Student: Here is the target, a Thoeris anti-defense 2-like domain-containing protein from Xenorhabdus: MSEINKPEKTSANQNCFINPDQYKNHDVVAPVGSYPWAIIQLYLGNLMYRNDWDYPNEYIGLVPESGEGDNLPYVIKKRIHNNFEQWQPAQEDMMACDWVMY

And here is the starting antibody Fv, numbered sequentially along each chain: VH: QVQLVQSGAEVKKPGASVKVSCKASGYTFSDYFINWVRQATGQGLEWMGGMLPLFGFPGYAQKFQGRVTMTTNTAISTAYMELSSLRSEDTAVYYCVRVSYDDDLEPTSTFLDPWGQGTLVTVSS VL: QSVLTQPPSASGTPGQRVTISCSGSSSNIGSHYVSWYQQLPGTAPKLLIYSNNKRPSGVPDRFSGSKSGTSASLAIGGLQSEDEADYYCAAVDDSIRPGWVFGGGTRLTVL

The predicted pose of the binder on its target:
């Protein structure tokens, strides 16, 4: 008989989403400046930007969302010109190594 | 009009904590950083940190890391700064100030406006 | 000690022009806009100049600002007795994110 550590499956389980609080007590193993490192920093409550963005005016952060439309518990928002818009990474952002903590 | 109104003066003993409030009005509170800046008597301005309510993001000056906590209550448009383990050199006037934007420029400019009226915190034995 | 360097004092007589310098580095003034703040005795600082050279409503046009390289300057023309105050420059600094740096302040005396 083997014990397996896997995501909980219950009758109430509709979607599997990350819980940002799980990252508070784990060592992060990702190169500083990489996209995986940047995303983990967002889960930890930091703001992030690419080095060629307009600091201090242009950055991303993670917020809880009301769940309207897409039922996401969290969204990433980007500040652009006094607006906060939902942000999704382009492929170039995911491959970048110039992510900076705000 | 945009206003920041701070809580009243405090007298504390060394080792105690103080929590200063800053109530904002006249703008969308969650969308702007609130900075905290202190000034000891006869001295210059010292940036302590900032808080962006939309994200719950505090950023602290290294000097205050571990002693300062900046929080908000967005329901009442109020920011808070708590400083612990007070020492006599923490005697100062503490200001809250909003980070504002000049969007007519590219890249966008930022500046500090308005300032709260200040809160004197006196730490004496 | 302040990150931005200002002279600790300046003086002039009524009607004269006075300038106050502010010296920084590539990580602050060299890369970011400068703002200036006037502090009358016993009061909070007040925005005087933003975006290097712009005046908010209510600030007389005898106040002007400029920036060149890693330095900025505040000029006060037609000096008046009510201009007697402390003046601070400020900028965002890339090296202390998310942070602001200030000059040490200049005490202006109107003789």
């Amino acid at each position: 008989m083997s014990e397996i550590n896997k995501p909980e499956k219950t009758s109430a389980n509709q979607n599997c989403f990350i819980n940002p609080d799980q990252y508070k007590n784990h060592d992060v193993v990702a190169p500083v400046g990489s996209y995986p490192w940047a995303i983990i920093q967002l889960y930890l409550g930091n703001l992030m930007y690419r080095n060629d963005w307009d600091y201090p005016n242009e950055y991303i952060g993670l917020v809880p969302e009301s769940g309207e439309g897409d039922n996401l518990p969290y969204v990433i928002k980007k500040r652009i010109h006094n607006n906060f818009e939902q942000w999704q990474p382009a492929q170039e952002d995911m491959m970048a190594c110039d992510w900076v903590m705000y | 009009q945009v206003q920041l109104v701070q809580s009243g003066a405090e007298v504390k003993k060394p080792g105690a904590s103080v929590k200063v409030s800053c109530k904002a009005s006249g703008y969308t509170f969650s969308d702007y950083f609130i900075n905290w800046v202190r000034q000891a008597t006869g001295q210059g301005l010292e940036w302590m940190g900032g808080m962006l309510p939309l994200f719950g993001f505090p950023g602290y000056a290294q000097k205050f890391q571990g002693r300062v906590t900046m929080t908000t209550n967005t329901a009442i448009s109020t920011a808070y700064m708590e400083l612990s383990s007070l020492r006599s050199e923490d005697t100062a006037v503490y200001y809250c100030v909003r980070v504002s934007y000049d969007d007519d420029l590219e890249p966008t400019s930022t500046f500090l406006d308005p300032w709260g009226q200040g809160t004197l915190v006196t730490v004496s034995s | 000690q302040s990150v931005l360097t200002q002279p600790p004092s300046a003086s002039g007589t009524p009607g004269q022009r006075v300038t106050i310098s502010c010296s920084g580095s590539s990580s602050n003034i060299g890369s970011h806009y400068v703002s200036w703040y006037q502090q009358l005795p016993g009061t909070a600082p007040k925005l005087l100049i933003y975006s290097n050279n712009k005046r908010p409503s209510g600030v007389p046009d005898r106040f002007s600002g400029s920036k060149s390289g890693t330095s900025a300057s505040l000029a006060i023309g037609g000096l008046q007795s009510e201009d007697e105050a402390d003046y601070y420059c400020a900028a965002v600094d890339d090296s202390i994110r998310p942070g602001w740096v200030f000059g040490g302040g200049t005490r202006l005396t109107v003789l």

Where do they meet?

Tutor: All structures and outcomes here are computed, and none is measured. The target offers strand residues, including Leu47, Tyr49, Tyr59, Val63, Arg79, Phe84 and Tyr102, and loop residues, including Tyr55, Pro56, Asn57 and Asn82. CDR-H2 lies mainly against the strands, CDR-H3 reaches Asn57, Arg79 and Asn82, and the light chain gathers around Tyr55 and Tyr102.

Student: The starting design is our parent sequence. Heavy Leu52 rests on target Tyr59, and heavy Tyr101 on Arg79. Light Arg97 hydrogen-bonds to target Tyr49 and lies against Tyr55 and Tyr102. How would affinity compare with heavy Leu52Ile, heavy Tyr101Lys and light Arg97Val?

Tutor: Predicted affinity is far lower, with no reliable pose to inspect. Valine cannot make arginine's hydrogen bond, and lysine may repel target Arg79, but the mutations cannot be judged separately.

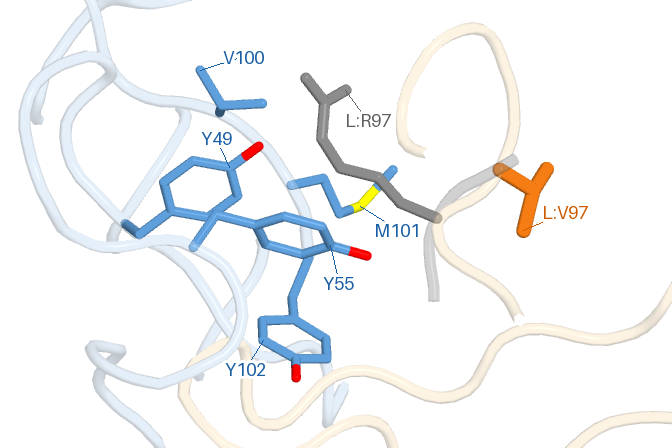
Light Arg97Val overlaid on the parent's pose near target Tyr49, Tyr55 and Tyr102, with the old side chain gray, the new orange and the target blue. Dashes in these pictures mark polar contacts in a single prediction; the text counts only contacts that most of the models share.

Student: Heavy Phe55 sits among target Leu47, Gly61, Val63, Lys77 and Phe84, while light Asp93 grazes Tyr55. Are heavy Phe55Leu and light Asp93Tyr a help, a hindrance or neither?

Tutor: A large predicted hindrance, and the placement becomes uncertain. Leucine may underfill the largely hydrophobic patch that the ring covers, though the bulky new tyrosine could also contribute.

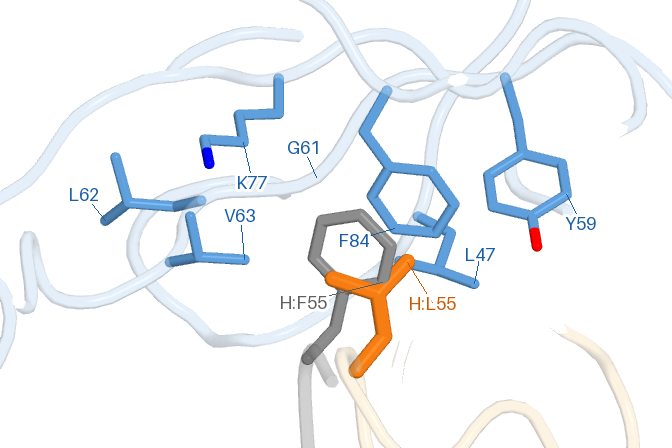
Heavy Phe55Leu with target Leu47, Gly61, Val63, Lys77 and Phe84.

Student: Return to heavy Tyr101, beside target Arg79, and light Arg97, bonded to Tyr49. True or false: heavy Tyr101Phe with light Arg97Gly would favor binding.

Tutor: False; the pair is predicted to disfavor it strongly. No dependable complex emerges. Glycine removes the whole side chain that reaches the target's tyrosines, plausibly a greater loss than the hydroxyl at heavy 101.

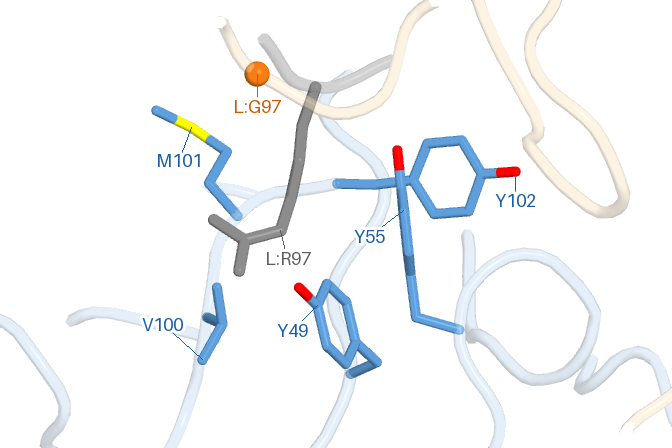
Light Arg97Gly overlaid on the parent's pose near target Tyr49, Tyr55 and Tyr102.

Student: Heavy Leu54 touches target Val63 and Phe84, heavy Leu52 touches Tyr59, and light Asp93 brushes Tyr55. Does the antibody bind better with heavy Leu52Ile, heavy Leu54Val and light Asp93Asn?

Tutor: No, it is predicted to bind far worse, without a settled pose. Isoleucine and valine branch next to the backbone, so they may fit these surfaces poorly despite being hydrophobic like leucine.

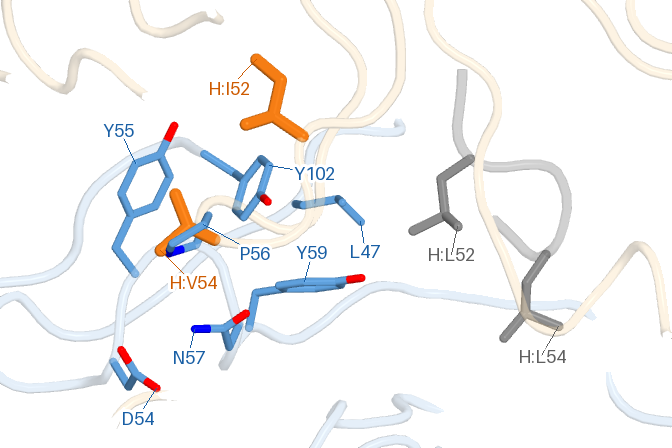
Heavy Leu54Val and Leu52Ile overlaid on the parent's pose, with target Leu47, Tyr59 and Tyr102.

Student: Do heavy Leu54Phe and light Pro98Arg damage the interface? The leucine meets target Val63 and Phe84, and the proline, in CDR-L3, meets Tyr102.

Tutor: Yes, predicted binding suffers, though less severely than in the earlier rounds. The pose is unresolved. Phenylalanine may crowd its site, or CDR-L3 may miss proline's rigidity.

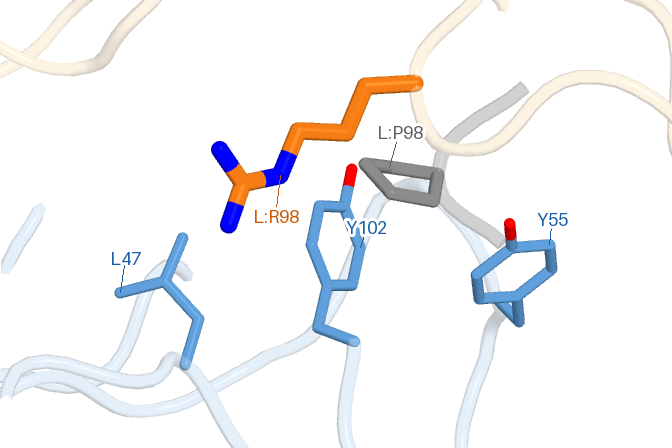
Light Pro98Arg with target Leu47, Tyr55 and Tyr102.

Student: Heavy Phe57 lies against target Asn46, Leu47 and Tyr102, heavy Glu106 skims His81, and heavy Leu54 meets Val63 and Phe84. What happens to affinity with heavy Leu54Ile, Phe57Leu and Glu106Ala?

Tutor: It is expected to fall sharply, and no trustworthy arrangement appears. Losing the flat ring at heavy 57 while reshaping heavy 54 could loosen the fit of CDR-H2.

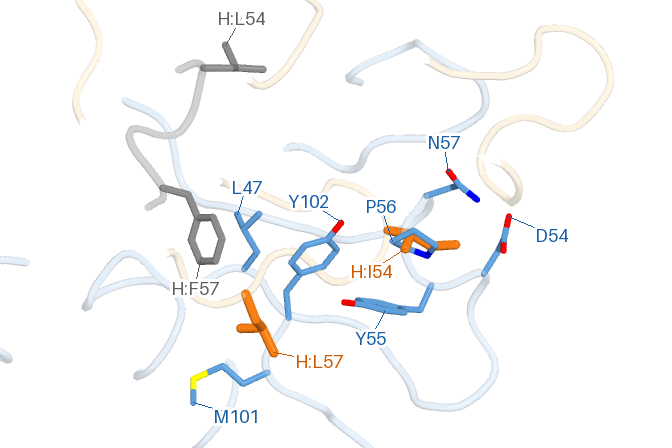
Heavy Phe57Leu and Leu54Ile overlaid on the parent's pose, with target Leu47, Met101 and Tyr102.

Student: What is your verdict on heavy Leu54Val with heavy Pro107Tyr? The leucine contacts target Val63 and Phe84; the proline hardly reaches target Asp54.

Tutor: A major hindrance in the prediction, leaving the pose in doubt. Smaller, larger and equally sized replacements for heavy Leu54 have all fared poorly. That suggests its shape matters, although it never changes alone.

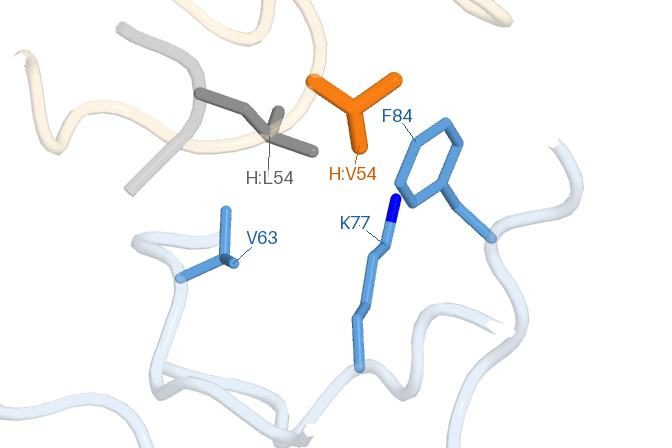
Heavy Leu54Val with target Val63, Lys77 and Phe84.

Student: Heavy Phe33 and Phe57 both touch target Tyr102, and light Asp94 grazes Tyr55. True or false: heavy Phe33Met, heavy Phe57Tyr and light Asp94Trp would favor binding.

Tutor: False; modelled binding is far weaker, with no convincing pose. Methionine gives up a ring beside target Tyr102, and tryptophan adds considerable bulk. Either could obscure whatever the new tyrosine does.

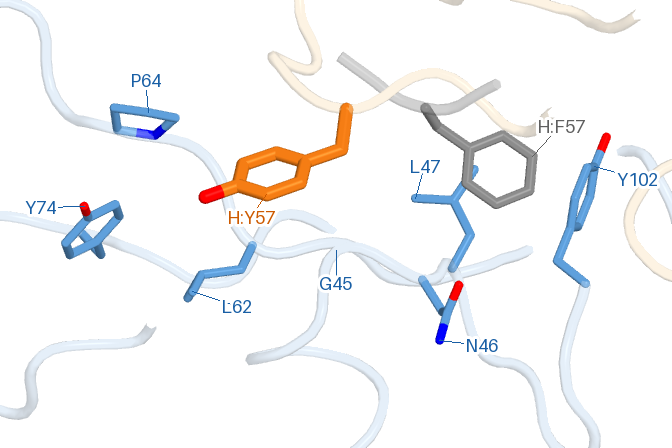
Heavy Phe57Tyr with target Asn46, Leu47 and Tyr102.

Student: Is binding better with heavy Phe33Tyr and Tyr101Met? The original rings lean on target Tyr102 and Arg79, respectively.

Tutor: No, much worse by prediction, and the new contacts cannot be assigned. The hydroxyl may lack room at heavy 33, or methionine may be a poorer partner for arginine's flat, charged end.

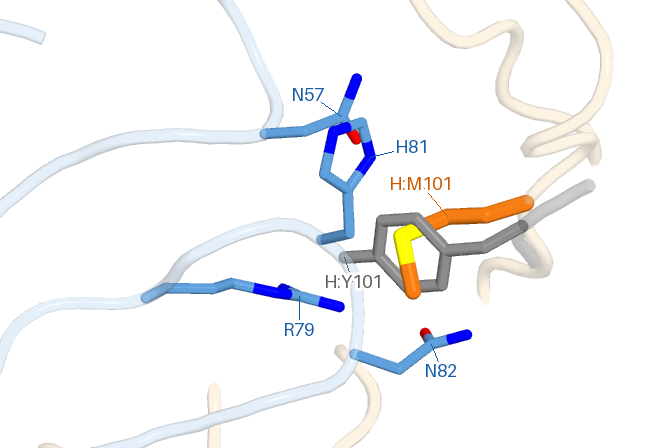
Heavy Tyr101Met with target Asn57, Arg79, His81 and Asn82.

Student: Heavy Phe57 meets target Asn46, Leu47 and Tyr102, heavy Asp102 has no steady contact, and light Arg97 bonds to Tyr49. Do heavy Phe57Tyr, heavy Asp102Ser and light Arg97Lys damage the interface?

Tutor: No, they likely benefit binding in the model, and this becomes the parent sequence. Heavy Tyr57 keeps the ring's contacts and adds a hydrogen bond to the backbone of target Tyr102. Light Lys97 preserves the Tyr49 bond and the tyrosine packing, presumably because it stays long and able to donate a hydrogen bond, unlike valine or glycine. Heavy Ser102 still has no steady partner.

The added bond may help, but credit belongs to the set. Heavy Phe57Tyr also appears in the previous losing trio, so its companions matter.

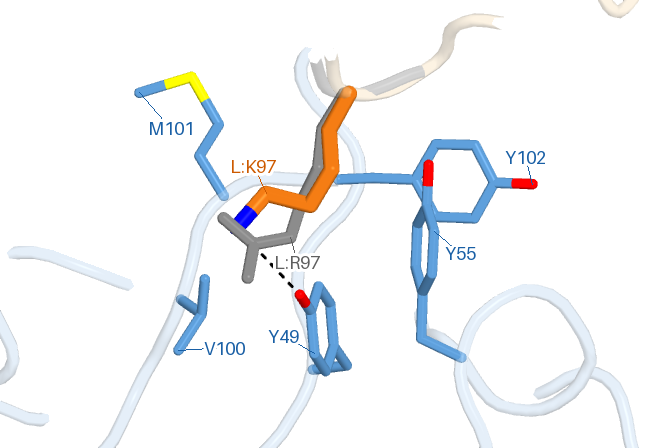
Light Arg97Lys with target Tyr49, Tyr55, Met101 and Tyr102.

Student: In this parent, heavy Pro107 rests on target Asp54, while heavy Thr108 touches Asn57 and bonds to it through its backbone. How would affinity compare with heavy Pro107Glu and Thr108Pro?

Tutor: Predicted affinity is higher, so both carry forward. Heavy Glu107 has no steady contact, while heavy Pro108 keeps the backbone bond and meets target His81. Elsewhere, heavy Asp31 gains a backbone bond to target Arg79, and heavy Tyr32 touches and bonds to Asn82. Shifting the proline may reshape CDR-H3 and let its neighbors settle against the target.

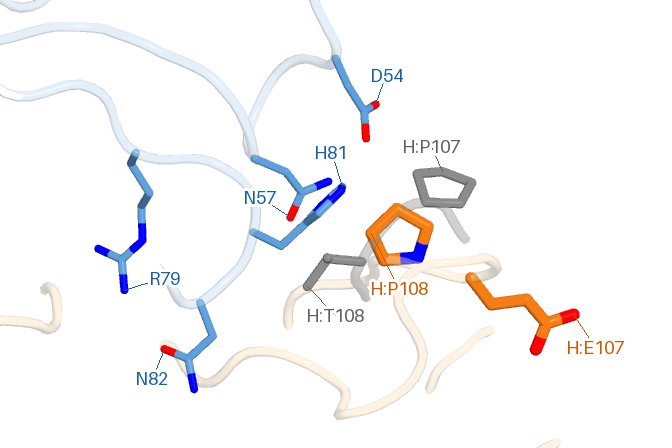
Heavy Thr108Pro and Pro107Glu with target Asp54, Asn57, His81 and Asn82.

Student: Heavy Asp103, initially bonded to target Asn82, now has no steady contact, and heavy Thr110 just brushes Pro56 and Asn57. Do heavy Asp103Tyr and Thr110Val help or hinder?

Tutor: They are predicted to hinder greatly, and no clear pose remains. Such sparse contacts do not explain the loss; these polar residues may support the loop's shape.

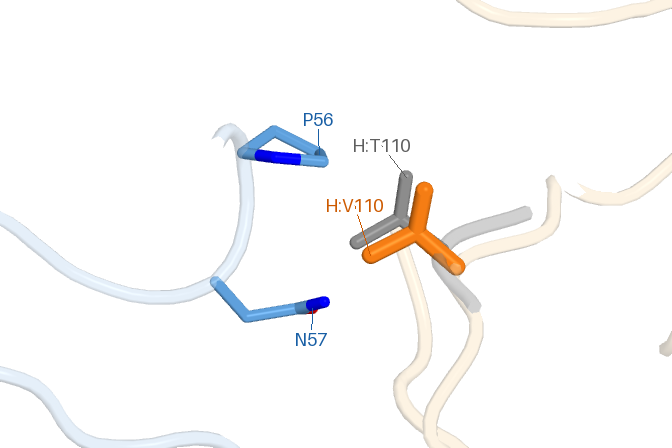
Heavy Thr110Val with target Pro56 and Asn57.

Student: Heavy Asp31 touches target Phe84 and bonds to Arg79. Heavy Tyr101 now also bonds to Arg79 and touches His81 and Asn82, while light His32 lies on Tyr55. True or false: heavy Asp31Trp, heavy Tyr101Leu and light His32Ile would favor binding.

Tutor: False; computed binding drops steeply and the placement is unreliable. Leucine offers neither ring nor hydroxyl to that polar cluster, though the other mutations could be equally costly.

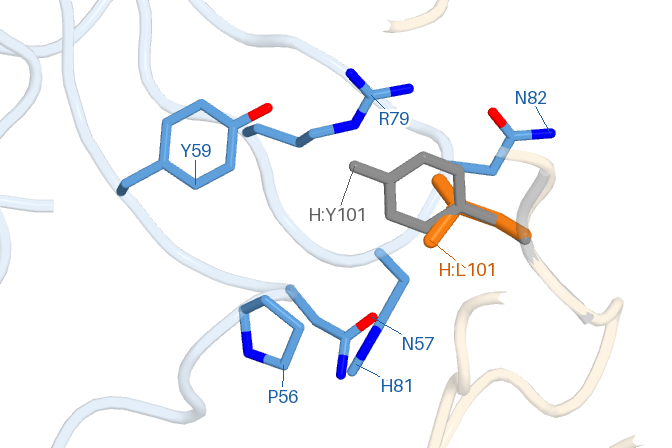
Heavy Tyr101Leu overlaid on the parent's pose near target Arg79, His81 and Asn82.

Student: Light Val92 nestles against target Tyr55 and Pro56, and heavy Asp103 lacks a steady partner. Is binding better with heavy Asp103Tyr and light Val92Tyr?

Tutor: No, the prediction is far worse, with no firm pose. Tyrosine may be too large for valine's space. However, heavy Asp103Tyr occurs in two losing pairs and could account for both.

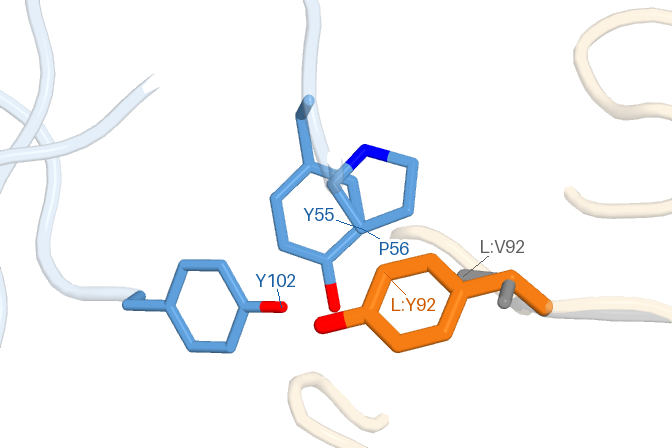
Light Val92Tyr with target Tyr55, Pro56 and Tyr102.

Student: Do heavy Asp31Glu, Leu52Val and Ser109Pro damage the interface? The aspartate meets target Arg79 and Phe84, the leucine meets Tyr59, and the serine grazes Asn57.

Tutor: Yes, predicted binding suffers badly, and the pose is undetermined. Valine, like isoleucine earlier, may fit target Tyr59 poorly, and a second consecutive proline could distort CDR-H3.

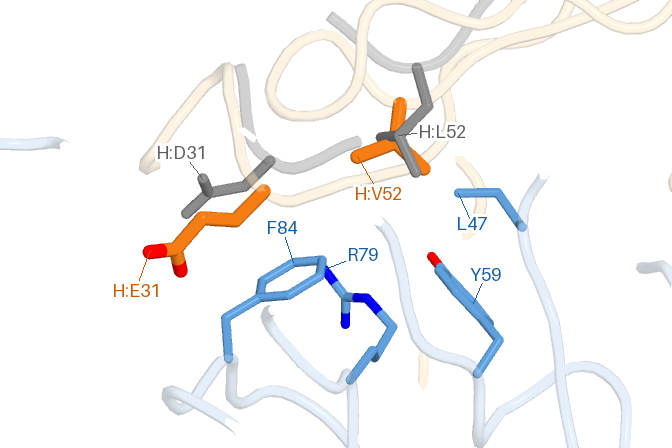
Heavy Asp31Glu and Leu52Val with target Tyr59, Arg79 and Phe84.

Student: Heavy Asp31 still touches target Phe84 and makes its backbone bond to Arg79; heavy Gly56 has no steady contact. How would affinity compare with heavy Asp31Gln and Gly56Lys?

Tutor: It is predicted to be higher, and both are kept. Heavy Gln31 retains the Phe84 contact, heavy Lys56 reaches target Pro64, and heavy Ser102 gains a backbone bond to Asn82. Yet heavy 31 and 101 lose their bonds to target Arg79, and heavy Tyr32 leaves Asn82. Lysine's long chain may usefully extend the packing, but this mixed exchange does not fully explain the gain.

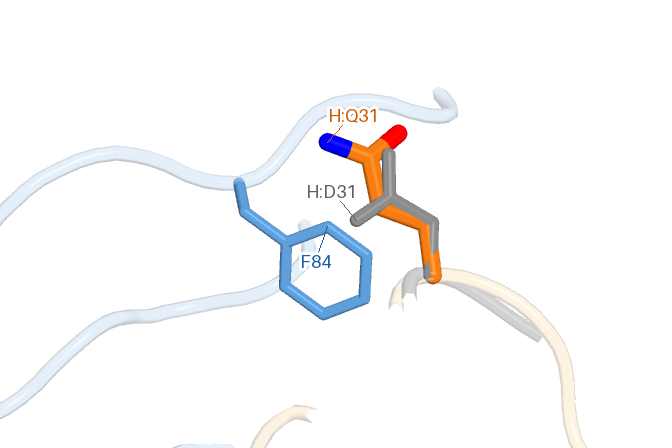
Heavy Asp31Gln with target Phe84.

Student: Which design is best overall?

Tutor: This latest parent sequence: VH: QVQLVQSGAEVKKPGASVKVSCKASGYTFSQYFINWVRQATGQGLEWMGGMLPLFKYPGYAQKFQGRVTMTTNTAISTAYMELSSLRSEDTAVYYCVRVSYSDDLEEPSTFLDPWGQGTLVTVSS VL: QSVLTQPPSASGTPGQRVTISCSGSSSNIGSHYVSWYQQLPGTAPKLLIYSNNKRPSGVPDRFSGSKSGTSASLAIGGLQSEDEADYYCAAVDDSIKPGWVFGGGTRLTVL

It carries heavy Asp31Gln, Gly56Lys, Phe57Tyr, Asp102Ser, Pro107Glu and Thr108Pro, plus light Arg97Lys. Its predicted binding is far better than the start's, with moderate confidence in the interface. Light Lys97 now also bonds to the backbone of target Met101, while the bond from heavy Tyr57 no longer appears.

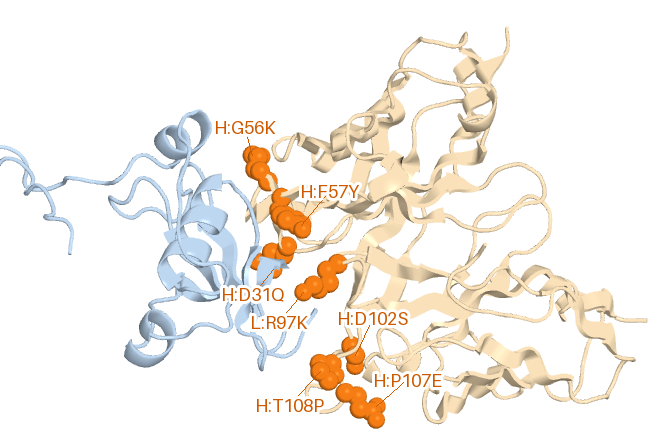
The final complex, with the target pale blue, the binder pale orange and side chains that differ from the start as orange spheres.

Student: So what does this target want?

Tutor: The predictions favor a closely fitted, hydrophobic CDR-H2: leucines at heavy 52 and 54 against target Tyr59, Val63 and Phe84, phenylalanine at heavy 55, and an aromatic ring at heavy 57. Heavy Phe33 and light Pro98 meet target Tyr102, while light His32 and a compact Val92 meet Tyr55. Light 97 suits a long, positive hydrogen-bond donor toward target Tyr49. In CDR-H3, they favor Tyr101 beside target Arg79 and backbone bonds to Asn57 and Asn82.

They disfavor combinations that strip these rings, replace the leucines, shorten light 97 drastically or put bulky aromatics at marginal contacts. Since every round combines mutations, each single-position preference remains an inference.